Engineer: The target is a bacterial four helix bundle protein, with this sequence: MDHKELKVWKNAIDSVTEIYKISSAFPKTEIYGLTEQLRRAAVSVPSNIAEGAARGSDKEFIHFLYISLGSLAEAETQIIIAKRLGYLGDNKEILNSLQTIRKMLTGLIKYLKNK

The starting minibinder is: GEEEEEEEEEEAERVLWLAKELIKQLERQIKKLKKVIGDSKKVKYFKKELKKFKKLLKEAKEKGASAEELIKLLIKIYKVQVRVKRVYKEAKKQ

Backbone model:
Amino acid sequence: MDHKELKVWKNAIDSVTEIYKISSAFPKTEIYGLTEQLRRAAVSVPSNIAEGAARGSDKEFIHFLYISLGSLAEAETQIIIAKRLGYLGDNKEILNSLQTIRKMLTGLIKYLKNK
Amino acid sequence: GEEEEEEEEEEAERVLWLAKELIKQLERQIKKLKKVIGDSKKVKYFKKELKKFKKLLKEAKEKGASAEELIKLLIKIYKVQVRVKRVYKEAKKQ
Repeated sequence: MDHKELKVWKNAIDSVTEIYKISSAFPKTEIYGLTEQLRRAAVSVPSNIAEGAARGSDKEFIHFLYISLGSLAEAETQIIIAKRLGYLGDNKEILNSLQTIRKMLTGLIKYLKNK
Repeated sequence: GEEEEEEEEEEAERVLWLAKELIKQLERQIKKLKKVIGDSKKVKYFKKELKKFKKLLKEAKEKGASAEELIKLLIKIYKVQVRVKRVYKEAKKQ
């Protein structure tokens, strides 16, 4: 894993930690609902980055990076929903962190396509 | 002012991206479900919803829909995605 790949992976890992923290305050009725779904989506982001980086080709790597982007979109949607349900107050900081990861992922995909 | 307009446009762009990604996921998830339960009534219903969401998102983008309007659409897409995942999980128990 090169420096660019490692940086996006580390940012994604940090976002998982933050998502576990903020979702710990969700109602217990959501343990197997929104809380579980959000945490699963969050973990999938760095997991698919690492999976793609372990593959033998850029084409496969790009495939897994797109899967990571999809998981990221799912997590962001669930955070927006959580705020609307009143489970989360200000979500600006976490959404900005996820947007940073999105920009890093799209940049990495563009790099791999054009090298 | 100018700061609020920039934040609204930025939020709308974010939600538009999210909706596009969820539609891509939903399409793949419906195809995956079809492989398990065939072109059943449930699969046909989800395909119809997917087609509707694609049209609504295109229309919303063309008219410059607000972030609030886009969020309402995003939530509708997400709710159908949750249903597709649930039906898939139940179908795999057979």

Analyst: All structures and binding effects here are computed predictions, not laboratory measurements.

Engineer: In the first round, do the binder edits Val82Glu and Lys85Tyr enhance binding?

Analyst: No, predicted binding is greatly diminished, and the variant has no reliable pose. Both sit in the binder's third helix, where Val82 grazes the target's Gln37 and Lys85 forms a salt bridge with its Glu74. Removing that positive charge while adding an acid nearby may be the problem.

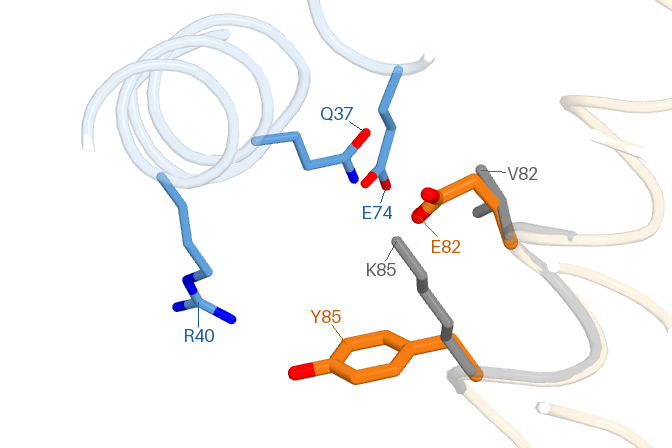
Lys85Tyr and Val82Glu overlaid on the earlier pose near target Gln37, Arg40 and Glu74, with old side chains gray, new ones orange and target residues blue. Each close-up shows one of several predicted models, with close polar atoms joined by dashes; some don't hold up in repeat predictions, and the text doesn't count them.

Engineer: Should I expect Arg14Lys, in the first helix, to boost binding?

Analyst: No, expect a steep decline. Arg14 makes a salt bridge to the target's Glu76 and a hydrogen bond to its Gln99, whereas the lysine variant cannot be placed confidently. Positive charge alone is apparently not enough.

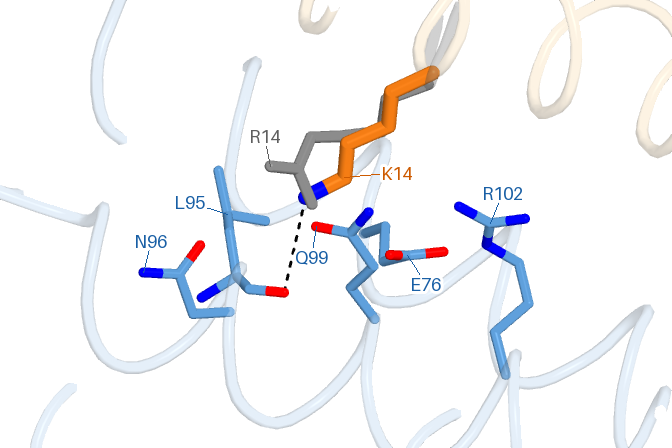
Arg14Lys with target Glu76, Gln99 and Arg102.

Engineer: Does a variant with Trp17Glu and Ile75Asp hold on more tightly?

Analyst: Seemingly not; its predicted grip loosens. Trp17 lies against the target's Leu69, Ala73 and Arg102, while glutamate finds no lasting contact. Asp75, like the isoleucine, only brushes the target's Ile81 and Arg84. Lost aromatic packing is a plausible cause, though the edits come together.

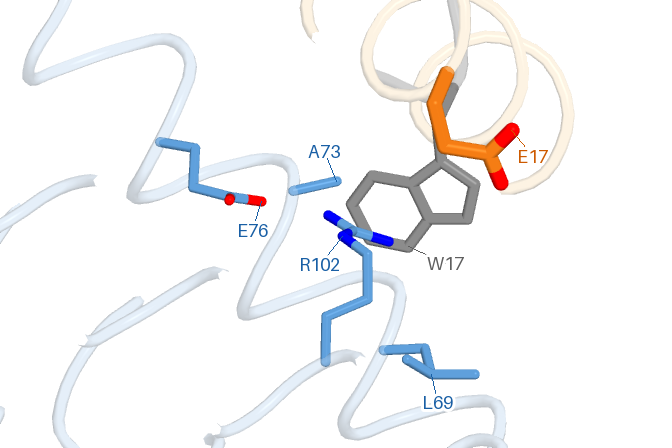
Trp17Glu with target Leu69, Ala73 and Arg102.

Engineer: Is Arg14Asn a gain-of-affinity edit?

Analyst: Yes, predicted affinity improves greatly. Asparagine gives up the salt bridge but hydrogen-bonds to the target's Glu76 and Arg102, and rests against its Gln99. An amide both donates and accepts hydrogen bonds, which may suit this mix of charges. This variant becomes the parent sequence.

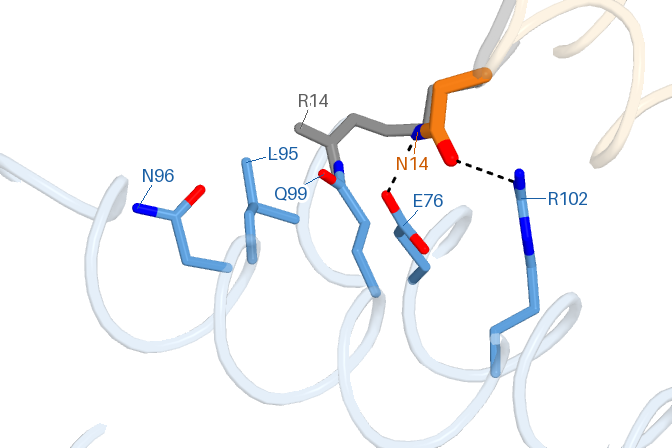
Arg14Asn with target Glu76, Gln99 and Arg102.

Engineer: What is the expected outcome of Glu68Pro with Leu74Thr?

Analyst: Probably much weaker binding, with no dependable pose. In the binder's third helix, Glu68 pairs with the target's Arg84 and Leu74 packs against its Thr77. Proline removes the charge and can disrupt a helix, while threonine offers less nonpolar surface. Either could be responsible.

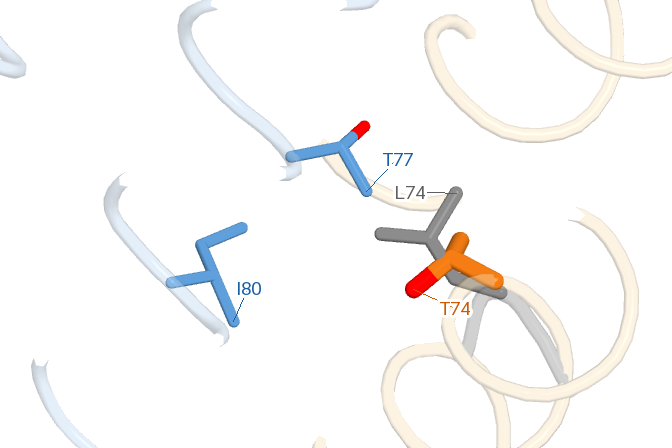
Leu74Thr overlaid on the earlier pose near target Thr77 and Ile80.

Engineer: Is binding enhanced by Asn14Tyr?

Analyst: No, it is predicted to diminish. Tyrosine hydrogen-bonds to the target's Glu76 and leans on Glu76 and Gln99, but the bond to Arg102 disappears. In this parent sequence, the extra packing apparently fails to compensate.

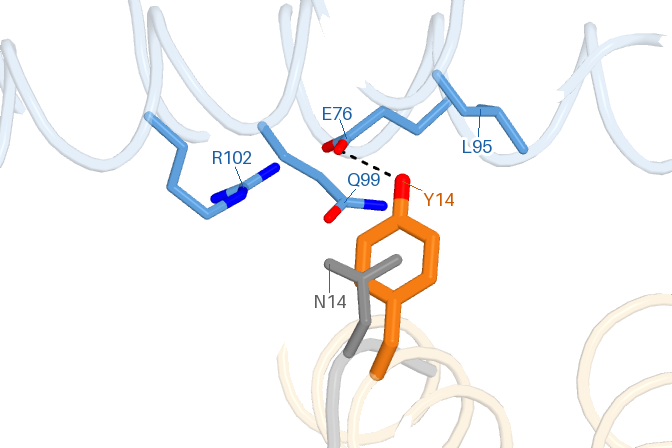
Asn14Tyr with target Glu76, Gln99 and Arg102.

Engineer: Should I expect a boost from Leu22Val and Glu68His?

Analyst: No, expect a sharp decline, with no trustworthy pose. Leu22, in the first helix, covers the target's Ala73 and Thr77, which the shorter valine may struggle to reach. Histidine also lacks the negative charge that pairs Glu68 with the target's Arg84. The two effects cannot be separated.

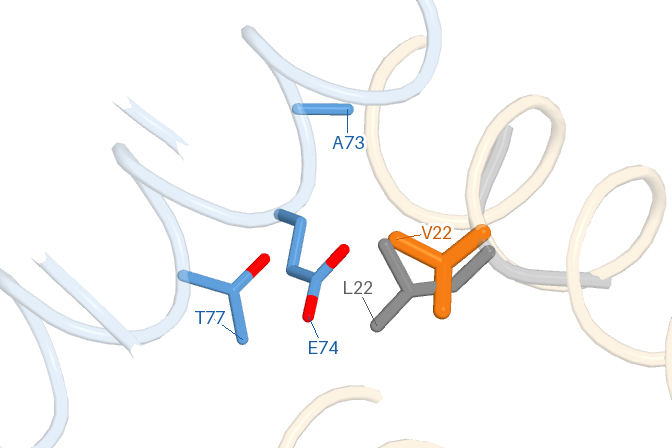
Leu22Val overlaid on the earlier pose near target Ala73, Glu74 and Thr77.

Engineer: Does the Leu74Ala variant hold on more tightly?

Analyst: Seemingly not; its modelled grip loosens greatly. Leucine sits against the target's Thr77, which alanine scarcely reaches. As a lone edit, this suggests that the position needs nonpolar bulk.

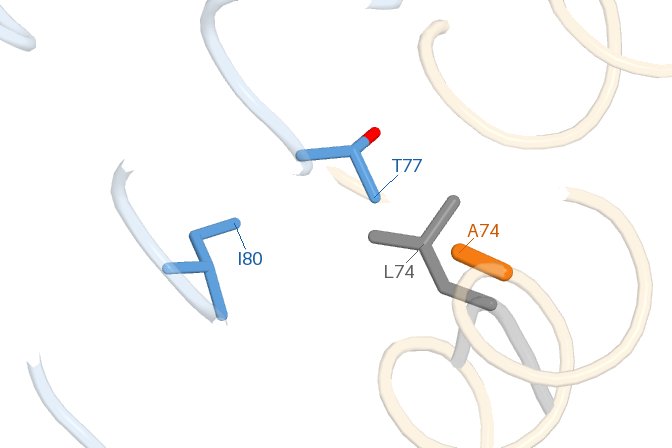
Leu74Ala with target Thr77 and Ile80.

Engineer: Do Trp17Tyr and Gln81Leu bring a gain in affinity?

Analyst: Yes, computed affinity improves. Tyr17 keeps the packing against the target's Arg102 but loses Leu69 and Ala73. Leu81, in the third helix, only skims the target's Glu74, as glutamine does. The binder's Gln25 shifts its packing from the target's Gly70 to Glu74, and Asn14 loses its bond to the target's Glu76. These contacts do not explain the gain. Both edits enter the parent sequence.

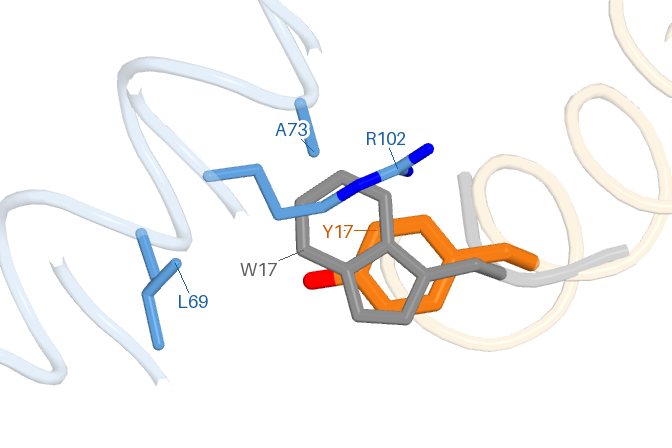
Trp17Tyr with target Leu69, Ala73 and Arg102.

Engineer: What outcome is expected for Leu18Arg?

Analyst: Probably greatly diminished binding. Leu18, in the first helix, nestles against the target's Ala73 and Glu76, and the arginine variant has no credible pose. Despite the nearby acid, this spot seems to need a nonpolar side chain.

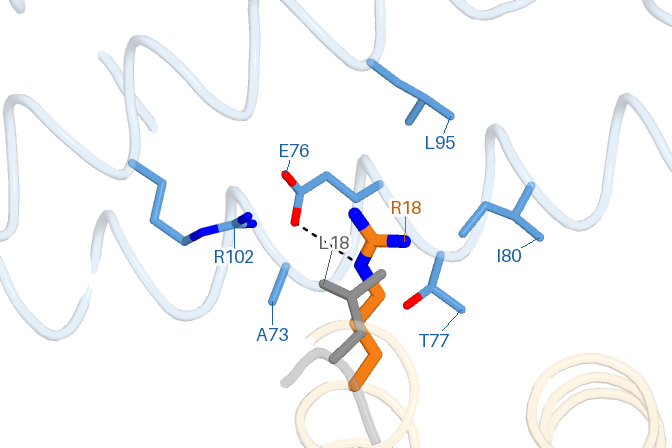
Leu18Arg with target Ala73, Glu76, Thr77 and Ile80.

Engineer: Is binding enhanced by Glu68Leu with Leu81Asn?

Analyst: No, predicted binding falls sharply and the pose becomes uncertain. Leu68 cannot form the salt bridge to the target's Arg84, and Asn81 replaces a leucine lightly touching its Glu74. Every replacement of Glu68 so far fares badly, suggesting the charge matters, but each comes with another edit.

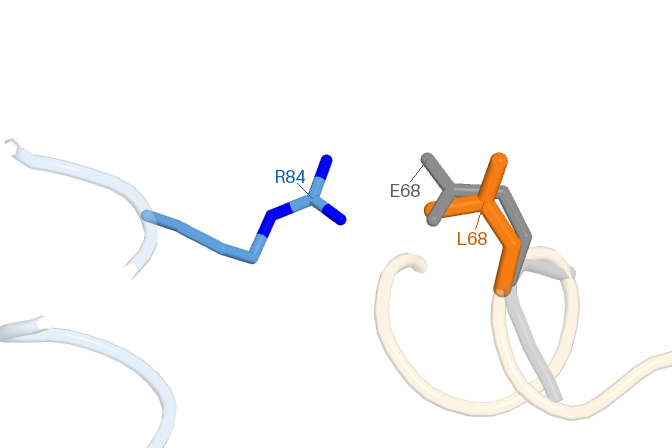
Glu68Leu overlaid on the earlier pose near target Arg84.

Engineer: Should Ile71Thr and Leu74Met boost binding?

Analyst: No, expect a decline. Ile71, in the third helix, contacts the target's Ile80 and Arg84, while threonine keeps only Arg84. Met74 retains the target's Thr77 and adds Ile80, and the binder's Gln25 regains packing on the target's Gly70. Those additions may not offset the smaller, more polar residue at 71.

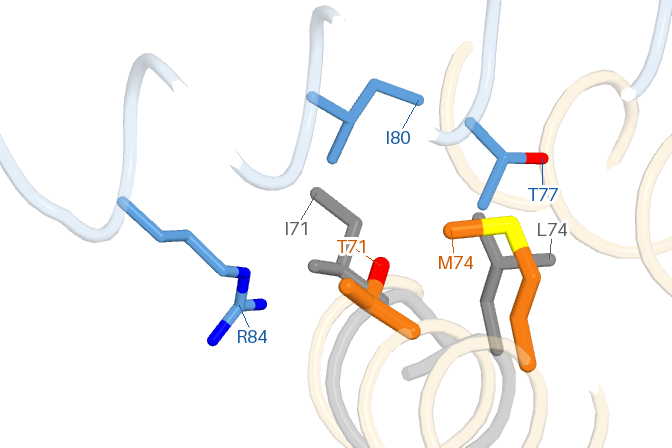
Leu74Met and Ile71Thr with target Thr77, Ile80 and Arg84.

Engineer: Does a variant with Tyr17Trp and Val87Ala hold on more tightly?

Analyst: Seemingly not; its predicted grip stays similar. Tryptophan recovers the target's Leu69 and Ala73 alongside Arg102, and the binder's Asn14 again bonds to the target's Glu76. Neither residue at binder position 87 makes lasting target contact. Either ring seems acceptable at 17, hinting that Leu81 contributes to the earlier gain. The parent sequence stays as it is.

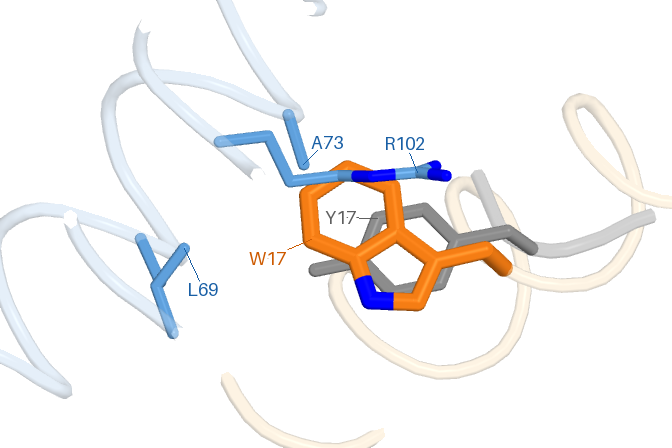
Tyr17Trp with target Leu69, Ala73 and Arg102.

Engineer: Are Leu74Phe and Ile75Leu a gain-of-affinity pair?

Analyst: No, they greatly reduce predicted affinity and leave no convincing pose. In the parent sequence, Leu74 meets the target's Thr77, and Ile75 now packs against its Ile81 and Arg84. Both replacements are nonpolar, so shape may be the issue, whether a bulky ring or altered branching.

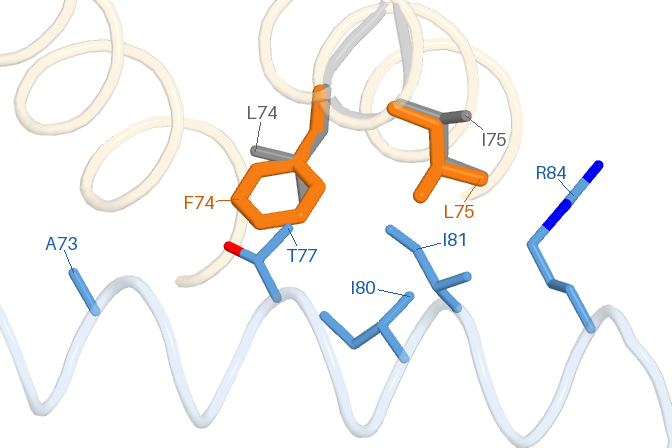
Leu74Phe and Ile75Leu overlaid on the earlier pose near target Thr77, Ile80, Ile81 and Arg84.

Engineer: What is the expected outcome of Asn14Gln with Tyr17Trp?

Analyst: Probably diminished binding. Gln14 hydrogen-bonds to the target's Glu76 but loses asparagine's contacts with Gln99 and Arg102. Trp17 again adds the target's Leu69 and Ala73, while the binder's Leu22 and Gln25 gain packing on the target's Ala73 and Gly70, respectively. Since tryptophan appears tolerated earlier, the longer amide is the likelier cause.

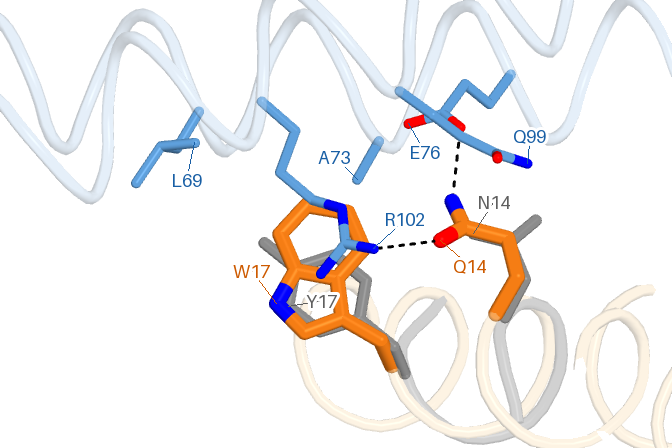
Asn14Gln and Tyr17Trp with target Leu69, Ala73, Glu76, Gln99 and Arg102.

Engineer: Is binding enhanced by Leu18Gln?

Analyst: No, it is predicted to be far weaker, without a settled pose. Glutamine is neutral and near leucine's size, yet fares badly, as arginine does. The patch at the target's Ala73 and Glu76 therefore seems to favor hydrophobic packing.

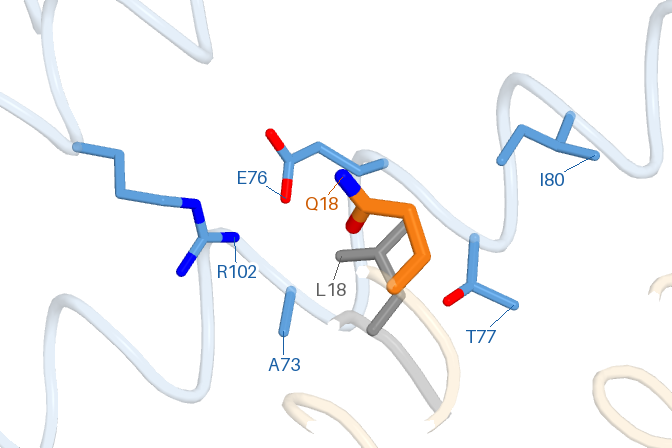
Leu18Gln with target Ala73, Glu76, Thr77 and Ile80.

Engineer: Should I expect Ile75Asp and Leu81Gln to boost binding?

Analyst: No, expect a large decline. Asp75 still touches the target's Ile81 but loses Arg84, despite their opposite charges. Gln81 loses leucine's faint contact with the target's Glu74. Both edits make the third helix more polar, which may hurt, though neither is isolated.

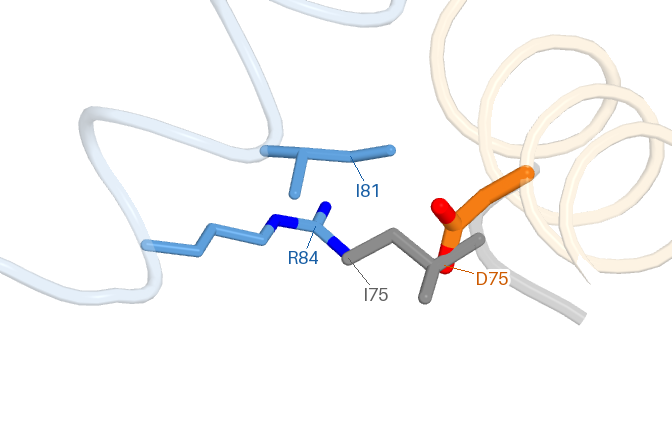
Ile75Asp with target Ile81 and Arg84.

Engineer: Does a variant with Asn14Tyr and Tyr78Asn hold on more tightly?

Analyst: Seemingly yes; its predicted grip tightens. Tyr14 trades the bond to the target's Arg102 for bonding and packing with Glu76, and keeps Gln99. Asn78, in the third helix, loses tyrosine's hydrogen bond to the target's Gln37 but keeps the one to Gln78, plus packing against Thr77 and Ile81. The binder's Leu22 gains the target's Ala73. The binder's Gln25 now hydrogen-bonds to the target's Glu74 and packs on Gly70, reversing its previous arrangement.

Asn14Tyr alone is unfavorable in an earlier parent sequence, so the smaller Asn78 may let the helices settle better, but it is never tested alone. Both edits are kept.

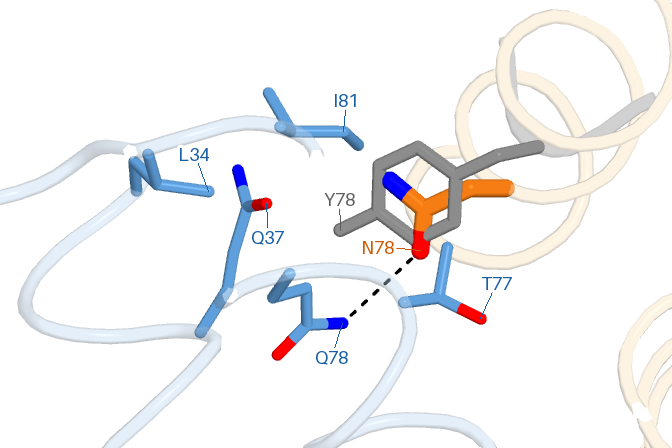
Tyr78Asn with target Gln37, Thr77, Gln78 and Ile81.

Engineer: Which design is best overall?

Analyst: That last variant, carrying Arg14Tyr, Trp17Tyr, Tyr78Asn and Gln81Leu. It has a confidently modelled interface and is predicted to bind far better than the start: GEEEEEEEEEEAEYVLYLAKELIKQLERQIKKLKKVIGDSKKVKYFKKELKKFKKLLKEAKEKGASAEELIKLLIKINKVLVRVKRVYKEAKKQ

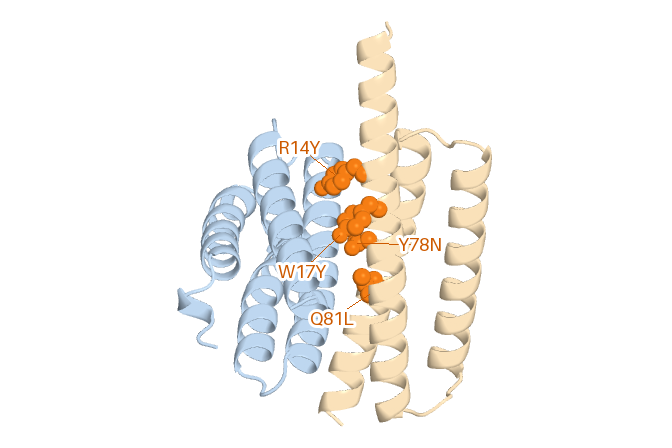
The final complex, with the target pale blue, the binder pale orange and side chains that differ from the start as orange spheres.

Engineer: What does this target want from a binder?

Analyst: The predictions favor a nonpolar center on the binder's first and third helices: Leu18 and Leu22 over the target's Ala73, Leu74 against its Thr77, and Ile71 and Ile75 toward its Arg84 and Ile81. The evidence is clearest for Leu18 and Leu74, which are each edited alone.

Around that center, they favor an aromatic ring at 17 against the target's Arg102 and a neutral hydrogen-bonding residue at 14 near its Glu76: asparagine, or tyrosine when accompanied by Asn78, which bonds to the target's Gln78. The binder's Leu81, Gln25 and Lys85 meet the target's Glu74, and Glu68 pairs with its Arg84, though support for these comes only from contacts and combined edits.

The predictions argue against lysine at 14, polar residues at 18 and alanine at 74. More tentatively, they disfavor acids at 17 or 75, phenylalanine at 74, and losing the salt bridges at 68 and 85.